# Fitting a minibinder to a Hahella anti-anti-sigma factor

The chemical problem at this site is how to cover exposed leucines and isoleucines while accommodating the charged and polar groups scattered around them. The target is an anti-anti-sigma regulatory factor (anti-sigma factor antagonist) from Hahella, and the binder has 91 residues.

Target sequence: MSIDSQHDPEQNRLTLNGELTIYCAAEAKAPLLEHKDIDIDLSQLTELDGAGLQLLILAKRDRGARLVNASEAVNKVFSLTGLADMLE

Starting binder: DEEEEEDDEEDFEELIKLLEELGGGDAPERIKSKIKQWFKEAPEDPEYRFMYRVLRKILRKAKNNDLDPKEKKEVLRILKDQLLFDPGFFN

Predicted starting complex, target first:
């Protein structure tokens, strides 16, 4: 399995586990779009590609998501692309 | 606004130039066509407009960030992956 998600309604948090990439974007779409104003916890992501990046920033723009607890893999991508200001 | 109208073709040509500078050579026509598609859709579609502006930010920051050759290749790969997912993915 390349990506899994777990929603904690009491914390208003969606935790993503695994790899958020072009290969699992369809699986990730529904959980990412289902919630509004949610914290997306990125601490368990081990890989992020440009398709995953696009999903996260569109969730931030369209659903008011906040991108929290970025892992090293996530920070690398956001730093390389100059988008680190989008992380909480 | 005059800035919005002047940004049409000149802005697109600037982005292609930045992309080719980042890659050190001519960009594949498939990639240029996708960027042109986003450019053409942006006036009418907020998702395309947002992602087109993000693409522009990435390319302008890549020019200014003194990336080494490995980092440049990684940014290019990231951009190519983004372009495979049209912003209309959420429609």
């Amino acid at each position: 399995m390349s990506i899994d998600s777990q929603h904690d309604p009491e914390q208003n948090r969606l935790t993503l586990n695994g790899e958020l990439t072009i290969y699992c974007a369809a699986e990730a779409k529904a959980p990412l779009l289902e919630h509004k104003d949610i914290d997306i916890d990125l601490s368990q992501l081990t890989e992020l590609d440009g398709a995953g990046l696009q999903l996260l920033i569109l969730a931030k723009r369209d659903r008011g998501a906040r991108l929290v607890n970025a892992s090293e893999a996530v920070n690398k991508v956001f730093s390389l692309t100059g988008l680190a200001d989008m992380l909480e | 606004d005059e800035e919005e109208e002047e940004d049409d073709e000149e802005d697109f040509e600037e982005l292609i130039k930045l992309l080719e500078e980042l890659g050190g050579g001519d960009a594949p026509e498939r990639i240029k066509s996708k960027i042109k598609q986003w450019f053409k859709e942006a006036p009418e579609d907020p998702e395309y407009r947002f992602m087109y502006r993000v693409l522009r930010k990435i390319l302008r920051k890549a020019k200014n960030n003194d990336l080494d050759p490995k980092e440049k290749k990684e940014v290019l790969r990231i951009l190519k992956d983004q372009l495979l997912f049209d912003p209309g993915f959420f429609n």

All structures and outcomes here come from computation, with no measured affinity behind them. Each candidate is built on the incumbent, the best design so far, and compared with it. Substitutions are always in the binder, and the partners they contact are in the target.

## The C-terminal loop

The first candidate carries F85L. The binder's Phe85 lies against the target's Ile22, Ala25 and Ala51, and its backbone hydrogen-bonds to Gln54. The substitution is predicted to impair binding. Leu85 touches only Ala51 and Gln54 and loses the hydrogen bond, so in this setting it seems to fill the site less well.

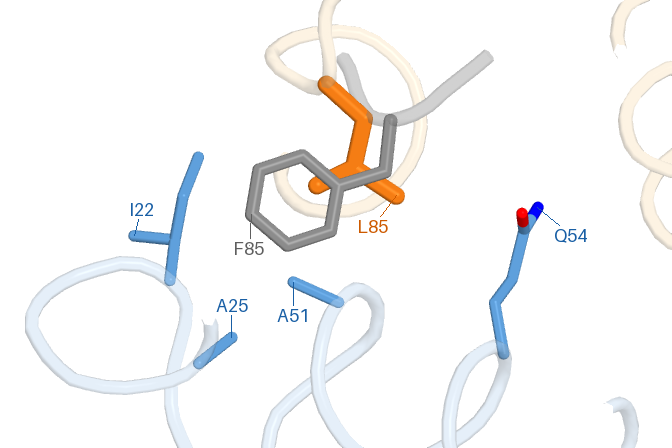
F85L beside the target's Ile22, Ala25, Ala51 and Gln54, with the old side chain gray, the new one orange and target residues blue. Here and below, any dashes link polar atoms that lie close in one sampled model; the description keeps to bonds found in a majority of the models.

## Helix 3 and its neighbors

Next come E47S and F50V. The binder's Glu47 sits near the like-charged Asp62, while Phe50 covers Ile57, Leu58 and Arg61. This candidate ranks far worse and yields no reliable pose. Valine may be too short to span that patch, though the pair leaves the cause uncertain.

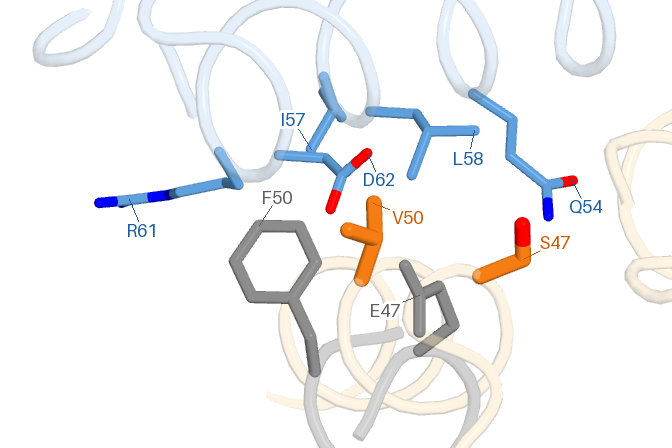
F50V and E47S with the target's Ile57, Leu58, Arg61 and Asp62.

F50Q, E71Q, E74Q and D81N replace the same ring and neutralize three acids on helix 4. Glu71 and Glu74 rest on the target's Leu80, Glu74 also forms a salt bridge with Lys76, and Asp81 meets Asp49 and Gly50. Predicted binding is greatly impaired, and the complex cannot be placed with confidence. Losing either the ring or the salt bridge could contribute.

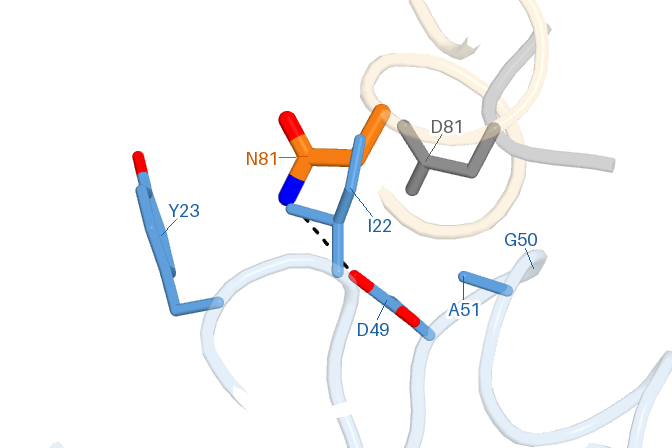
D81N near the target's Asp49, Gly50 and Ala51.

K57E reverses the charge of a lysine that leans on the target's Leu83 and pairs with Asp85. The result ranks worse. The pose shifts and Glu57 ends up against Thr81 and Gly82, plausibly because an attraction to Asp85 has become a repulsion.

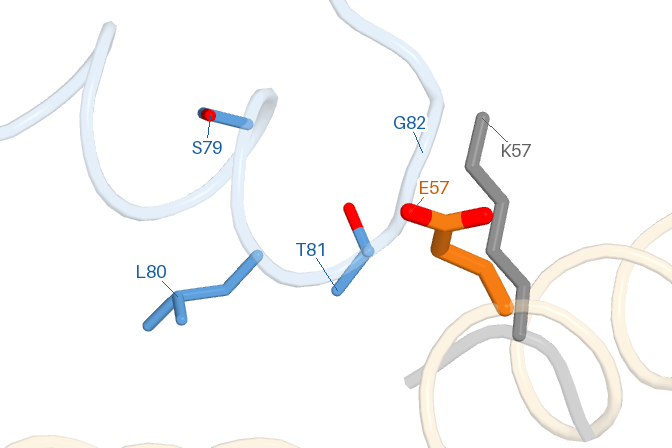
K57E near the target's Thr81 and Gly82, with the old binder laid onto the new pose.

E47L removes the binder's acid beside the target's Asp62. The ranking is essentially unchanged. Leu47 reaches Leu58, but binder residues 84 and 85 lose touch with Ile22, so gains and losses may cancel.

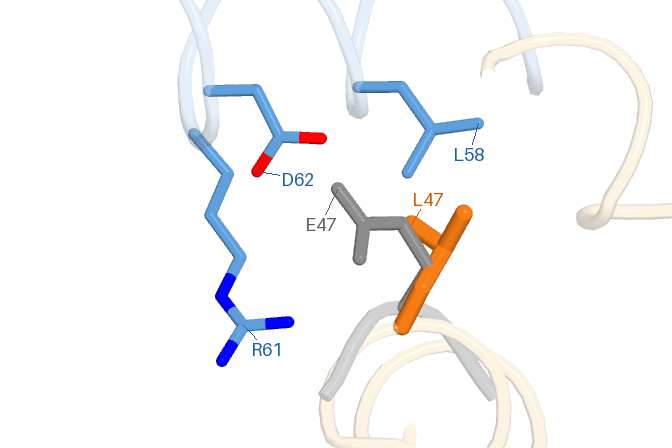
E47L with the target's Leu58, Arg61 and Asp62.

F50W enlarges the ring that covers the target's Ile57, Leu58 and Arg61. On its own, it ranks far worse, with no dependable pose. The bulkier indole probably does not fit between the two proteins.

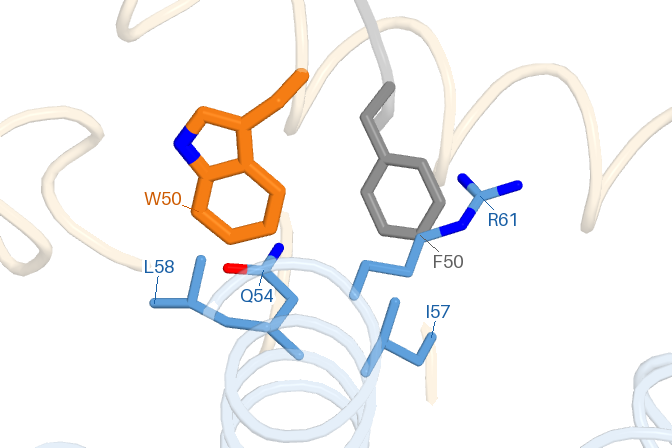
F50W with the target's Gln54, Ile57, Leu58 and Arg61.

I58W comes with D86I. The binder's Ile58 nestles against Thr81 and Leu83, whereas Asp86 only grazes Gln54. The pair is predicted to impair binding severely, and no trustworthy arrangement emerges. Crowding by tryptophan is a reasonable guess, but the loop substitution could also matter.

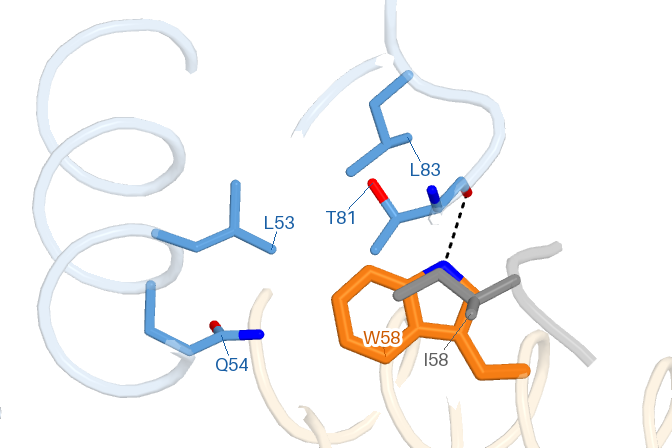
I58W with the target's Leu53, Gln54, Thr81 and Leu83.

The next candidate combines V54A, K57I, K61A and F90L. In the incumbent, Val54 touches the target's Ile57, Lys57 meets Leu83 and Asp85, Lys61 meets Gly82, and Phe90 covers Leu33, Leu55 and Leu58. It ranks far worse. The binder shifts, bringing Ala54 to Gln54, its own Ile57 to the target's Ile57, and Ala61 to Leu83, while Leu90 merely brushes Ala25 and Lys29. Shrinking several contact residues together likely undermines the original fit.

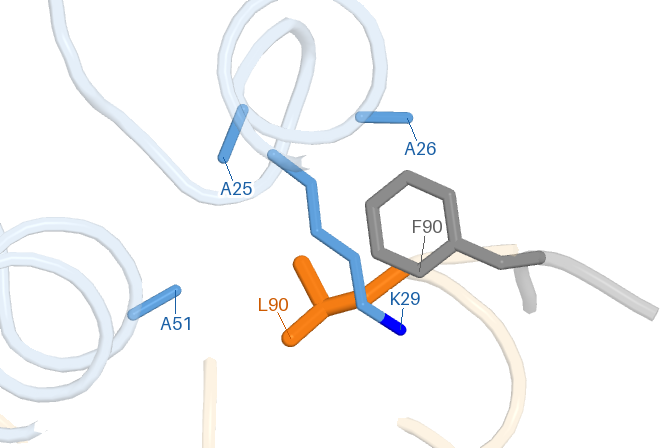
F90L near the target's Ala25 and Lys29, with the old binder laid onto the new pose.

F50Y adds a hydroxyl to the ring over the target's Ile57, Leu58 and Arg61. Predicted binding stays about level. Tyr50 keeps Ile57 and Arg61, though not Leu58, suggesting that a single six-membered ring suits this spot. The starting design remains the incumbent.

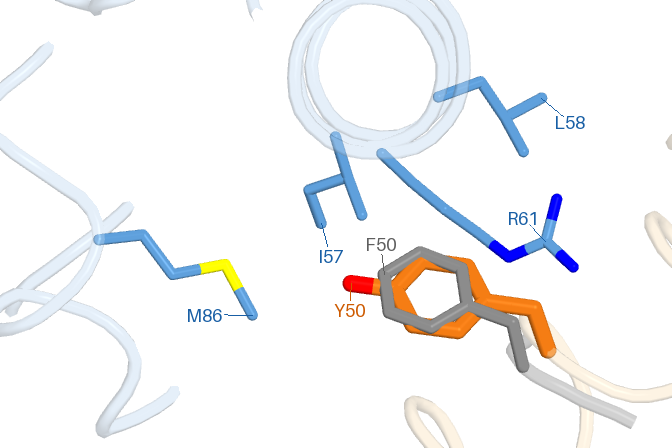
F50Y with the target's Ile57, Leu58 and Arg61.

## Helix 4 and the adjoining surfaces

W38L and Q82H alter a helix 2 tryptophan that skims the target's Gln54 and a helix 4 glutamine that rests on Gly50. Together they rank far worse. His82 touches and hydrogen-bonds to Gln54, Leu38 makes no lasting contact, and the salt bridge to Asp85 disappears. Trp38 may support the binder's own fold, but the contacts do not settle the cause.

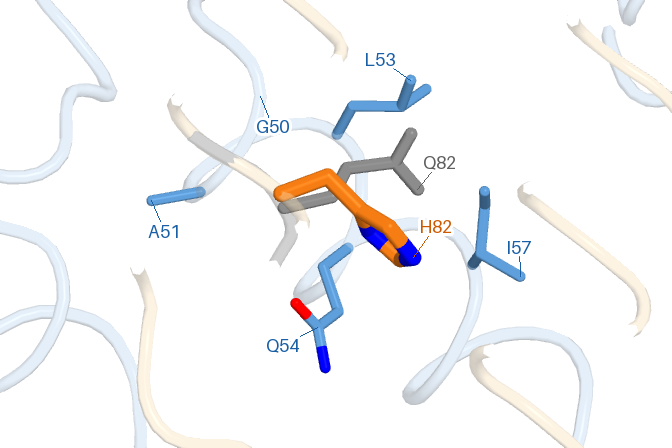
Q82H with the target's Gly50, Leu53 and Gln54.

R77Y and Q82R replace an arginine at the fringe of the target's Asp49 and the glutamine on Gly50. The combination is predicted to impair binding. Yet Tyr77 hydrogen-bonds to the target's Glu47, and Arg82 forms salt bridges with both Glu47 and Asp49. Contacts from helix 3 to Ile57 and Asp85 are lost, so these exposed polar pairs may come at the expense of the fit elsewhere.

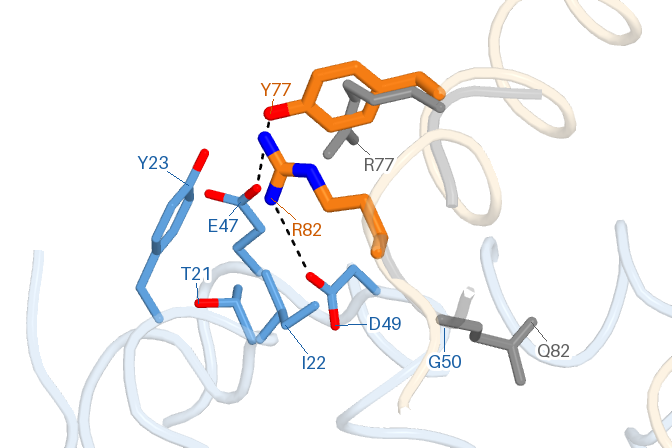
Q82R and R77Y near the target's Glu47, Asp49 and Gly50, with the old binder laid onto the new pose.

D1S and D81S remove two acids. Asp1 has no steady partner, while Asp81 presses against the target's Gly50 and like-charged Asp49. This candidate ranks better and becomes the incumbent. Ser81 stays against Asp49 and hydrogen-bonds to the Gly50 backbone, and the binder's Arg77 engages Leu48 and Asp49, although the Asp85 salt bridge lapses. Ser1 remains out of contact, so relief of repulsion at position 81 is the likelier explanation, though it is not tested alone.

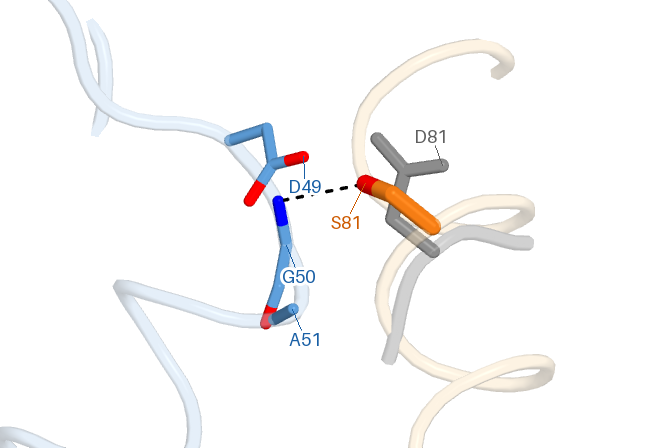
D81S with the target's Asp49, Gly50 and Ala51.

Onto that design go E47W, F50K, K57Q and F85V. Glu47 lies near the target's Asp62, Phe50 on Ile57, Leu58 and Arg61, Lys57 on Leu83, and Phe85 across Ala25, Ala51, Gln54 and Leu55. The ranking is far worse. Trp47 meets Lys29, Lys50 pairs with Asp62, Gln57 hydrogen-bonds to Arg61, and Val85 scarcely reaches Ile22. The new partners apparently cannot make up for two lost hydrophobic anchors.

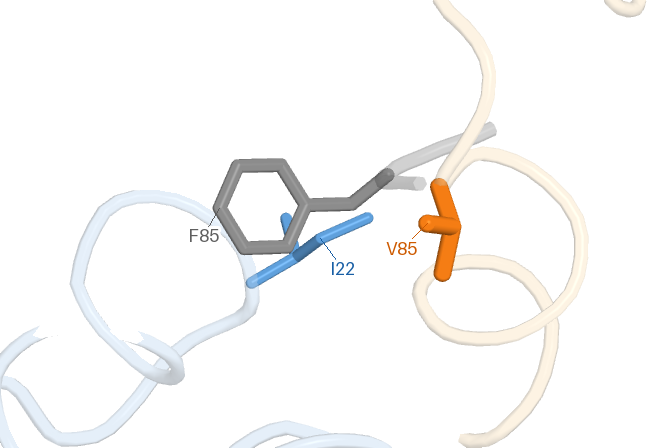
F85V near the target's Ile22, with the old binder laid onto the new pose.

Q82F replaces the glutamine that touches the target's Gly50 and hydrogen-bonds through its backbone to Gln54. It is predicted to improve binding and is carried forward. Phe82 keeps that bond and spreads over Gly50, Leu53 and Gln54. Glycine has no side chain, so it probably leaves room for a flat, nonpolar ring to bury surface that the more polar residues cover less well.

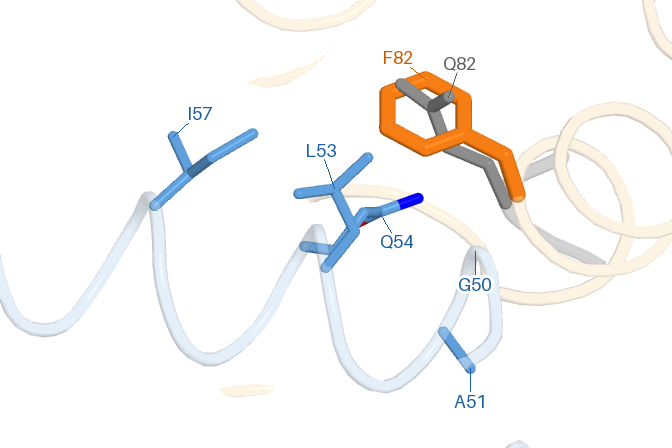
Q82F with the target's Gly50, Leu53 and Gln54.

E3L, K61H, L84A and F85L arrive together. Glu3 has no steady contact, Lys61 touches the target's Gly82, Leu84 grazes Ile22, and Phe85 covers Ala25, Ala51, Gln54 and Leu55. The set ranks better, and all four enter the incumbent. Leu3 stays clear of the target, while His61 hydrogen-bonds to the Ser79 backbone and touches Thr81 and Gly82. Ala84 settles against Ile22, and Leu85 contacts Ile22, Ala51, Gln54 and Leu55 with its backbone bond intact. F85L alone ranked worse in the starting design, so its new neighbors may let it sit differently, or the other substitutions may outweigh its cost.

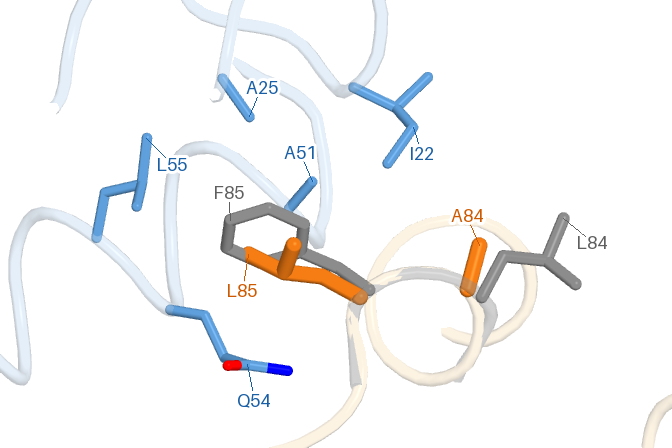
F85L and L84A with the target's Ile22, Ala51, Gln54 and Leu55.

## The patch around Leu58 and Arg61

E47S is now paired with M51S. Here the binder's Glu47 forms a salt bridge with Arg61, and Met51 lies on Gln54, Ile57 and Leu58. The candidate ranks about the same, so the incumbent stands. Ser47 makes only glancing contact with Leu58 and Asp62, while Ser51 hydrogen-bonds to Gln54. New contacts from the binder's Val54 and Phe82 to Ile57 may compensate. This tolerance also points toward F50V as the trouble in the earlier E47S pair.

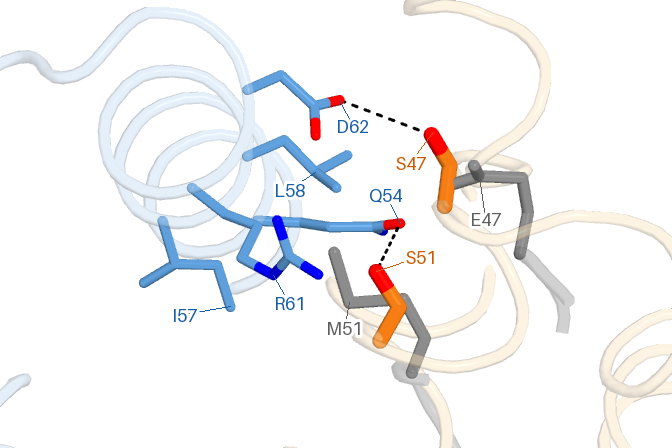
M51S and E47S with the target's Gln54, Leu58, Arg61 and Asp62.

## The whole interface

The best design carries D1S, E3L, K61H, D81S, Q82F, L84A and F85L. It ranks far better than the start, and its predicted interface is confident.

Final binder: SELEEEDDEEDFEELIKLLEELGGGDAPERIKSKIKQWFKEAPEDPEYRFMYRVLRKILRHAKNNDLDPKEKKEVLRILKSFLALDPGFFN

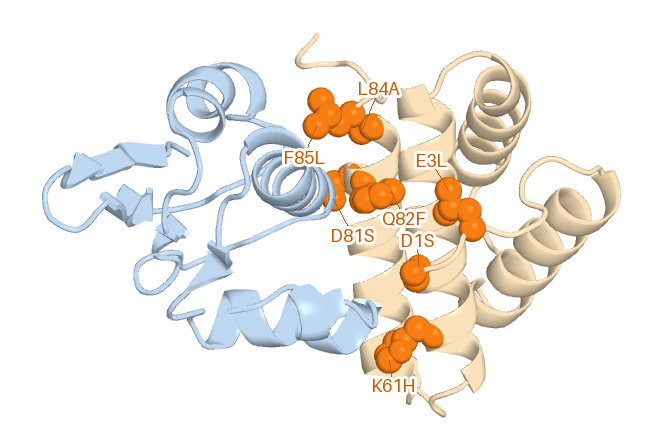
The final complex, with the target pale blue, the binder pale orange and side chains that differ from the start as orange spheres.

The predictions favor nonpolar cover along the target helix running from Gly50 to Arg61. Binder position 50 suits phenylalanine or tyrosine, and position 82 suits phenylalanine, the only gain traced to a single substitution. Position 85 appears to need a sizable hydrophobic residue, with leucine working alongside Ala84 and the other late changes. Ile58 and Phe90 hold further hydrophobic patches in the model, though neither is varied alone.

Around that core, the predictions favor a small neutral residue at 81 beside the target's Asp49, lysine at 57 facing Asp85, and possibly histidine at 61. Positions 47 and 51 look permissive. They disfavor tryptophan at 50 and an acid at 57, and caution against shrinking several anchors at once or trading hydrophobic fit for extra salt bridges.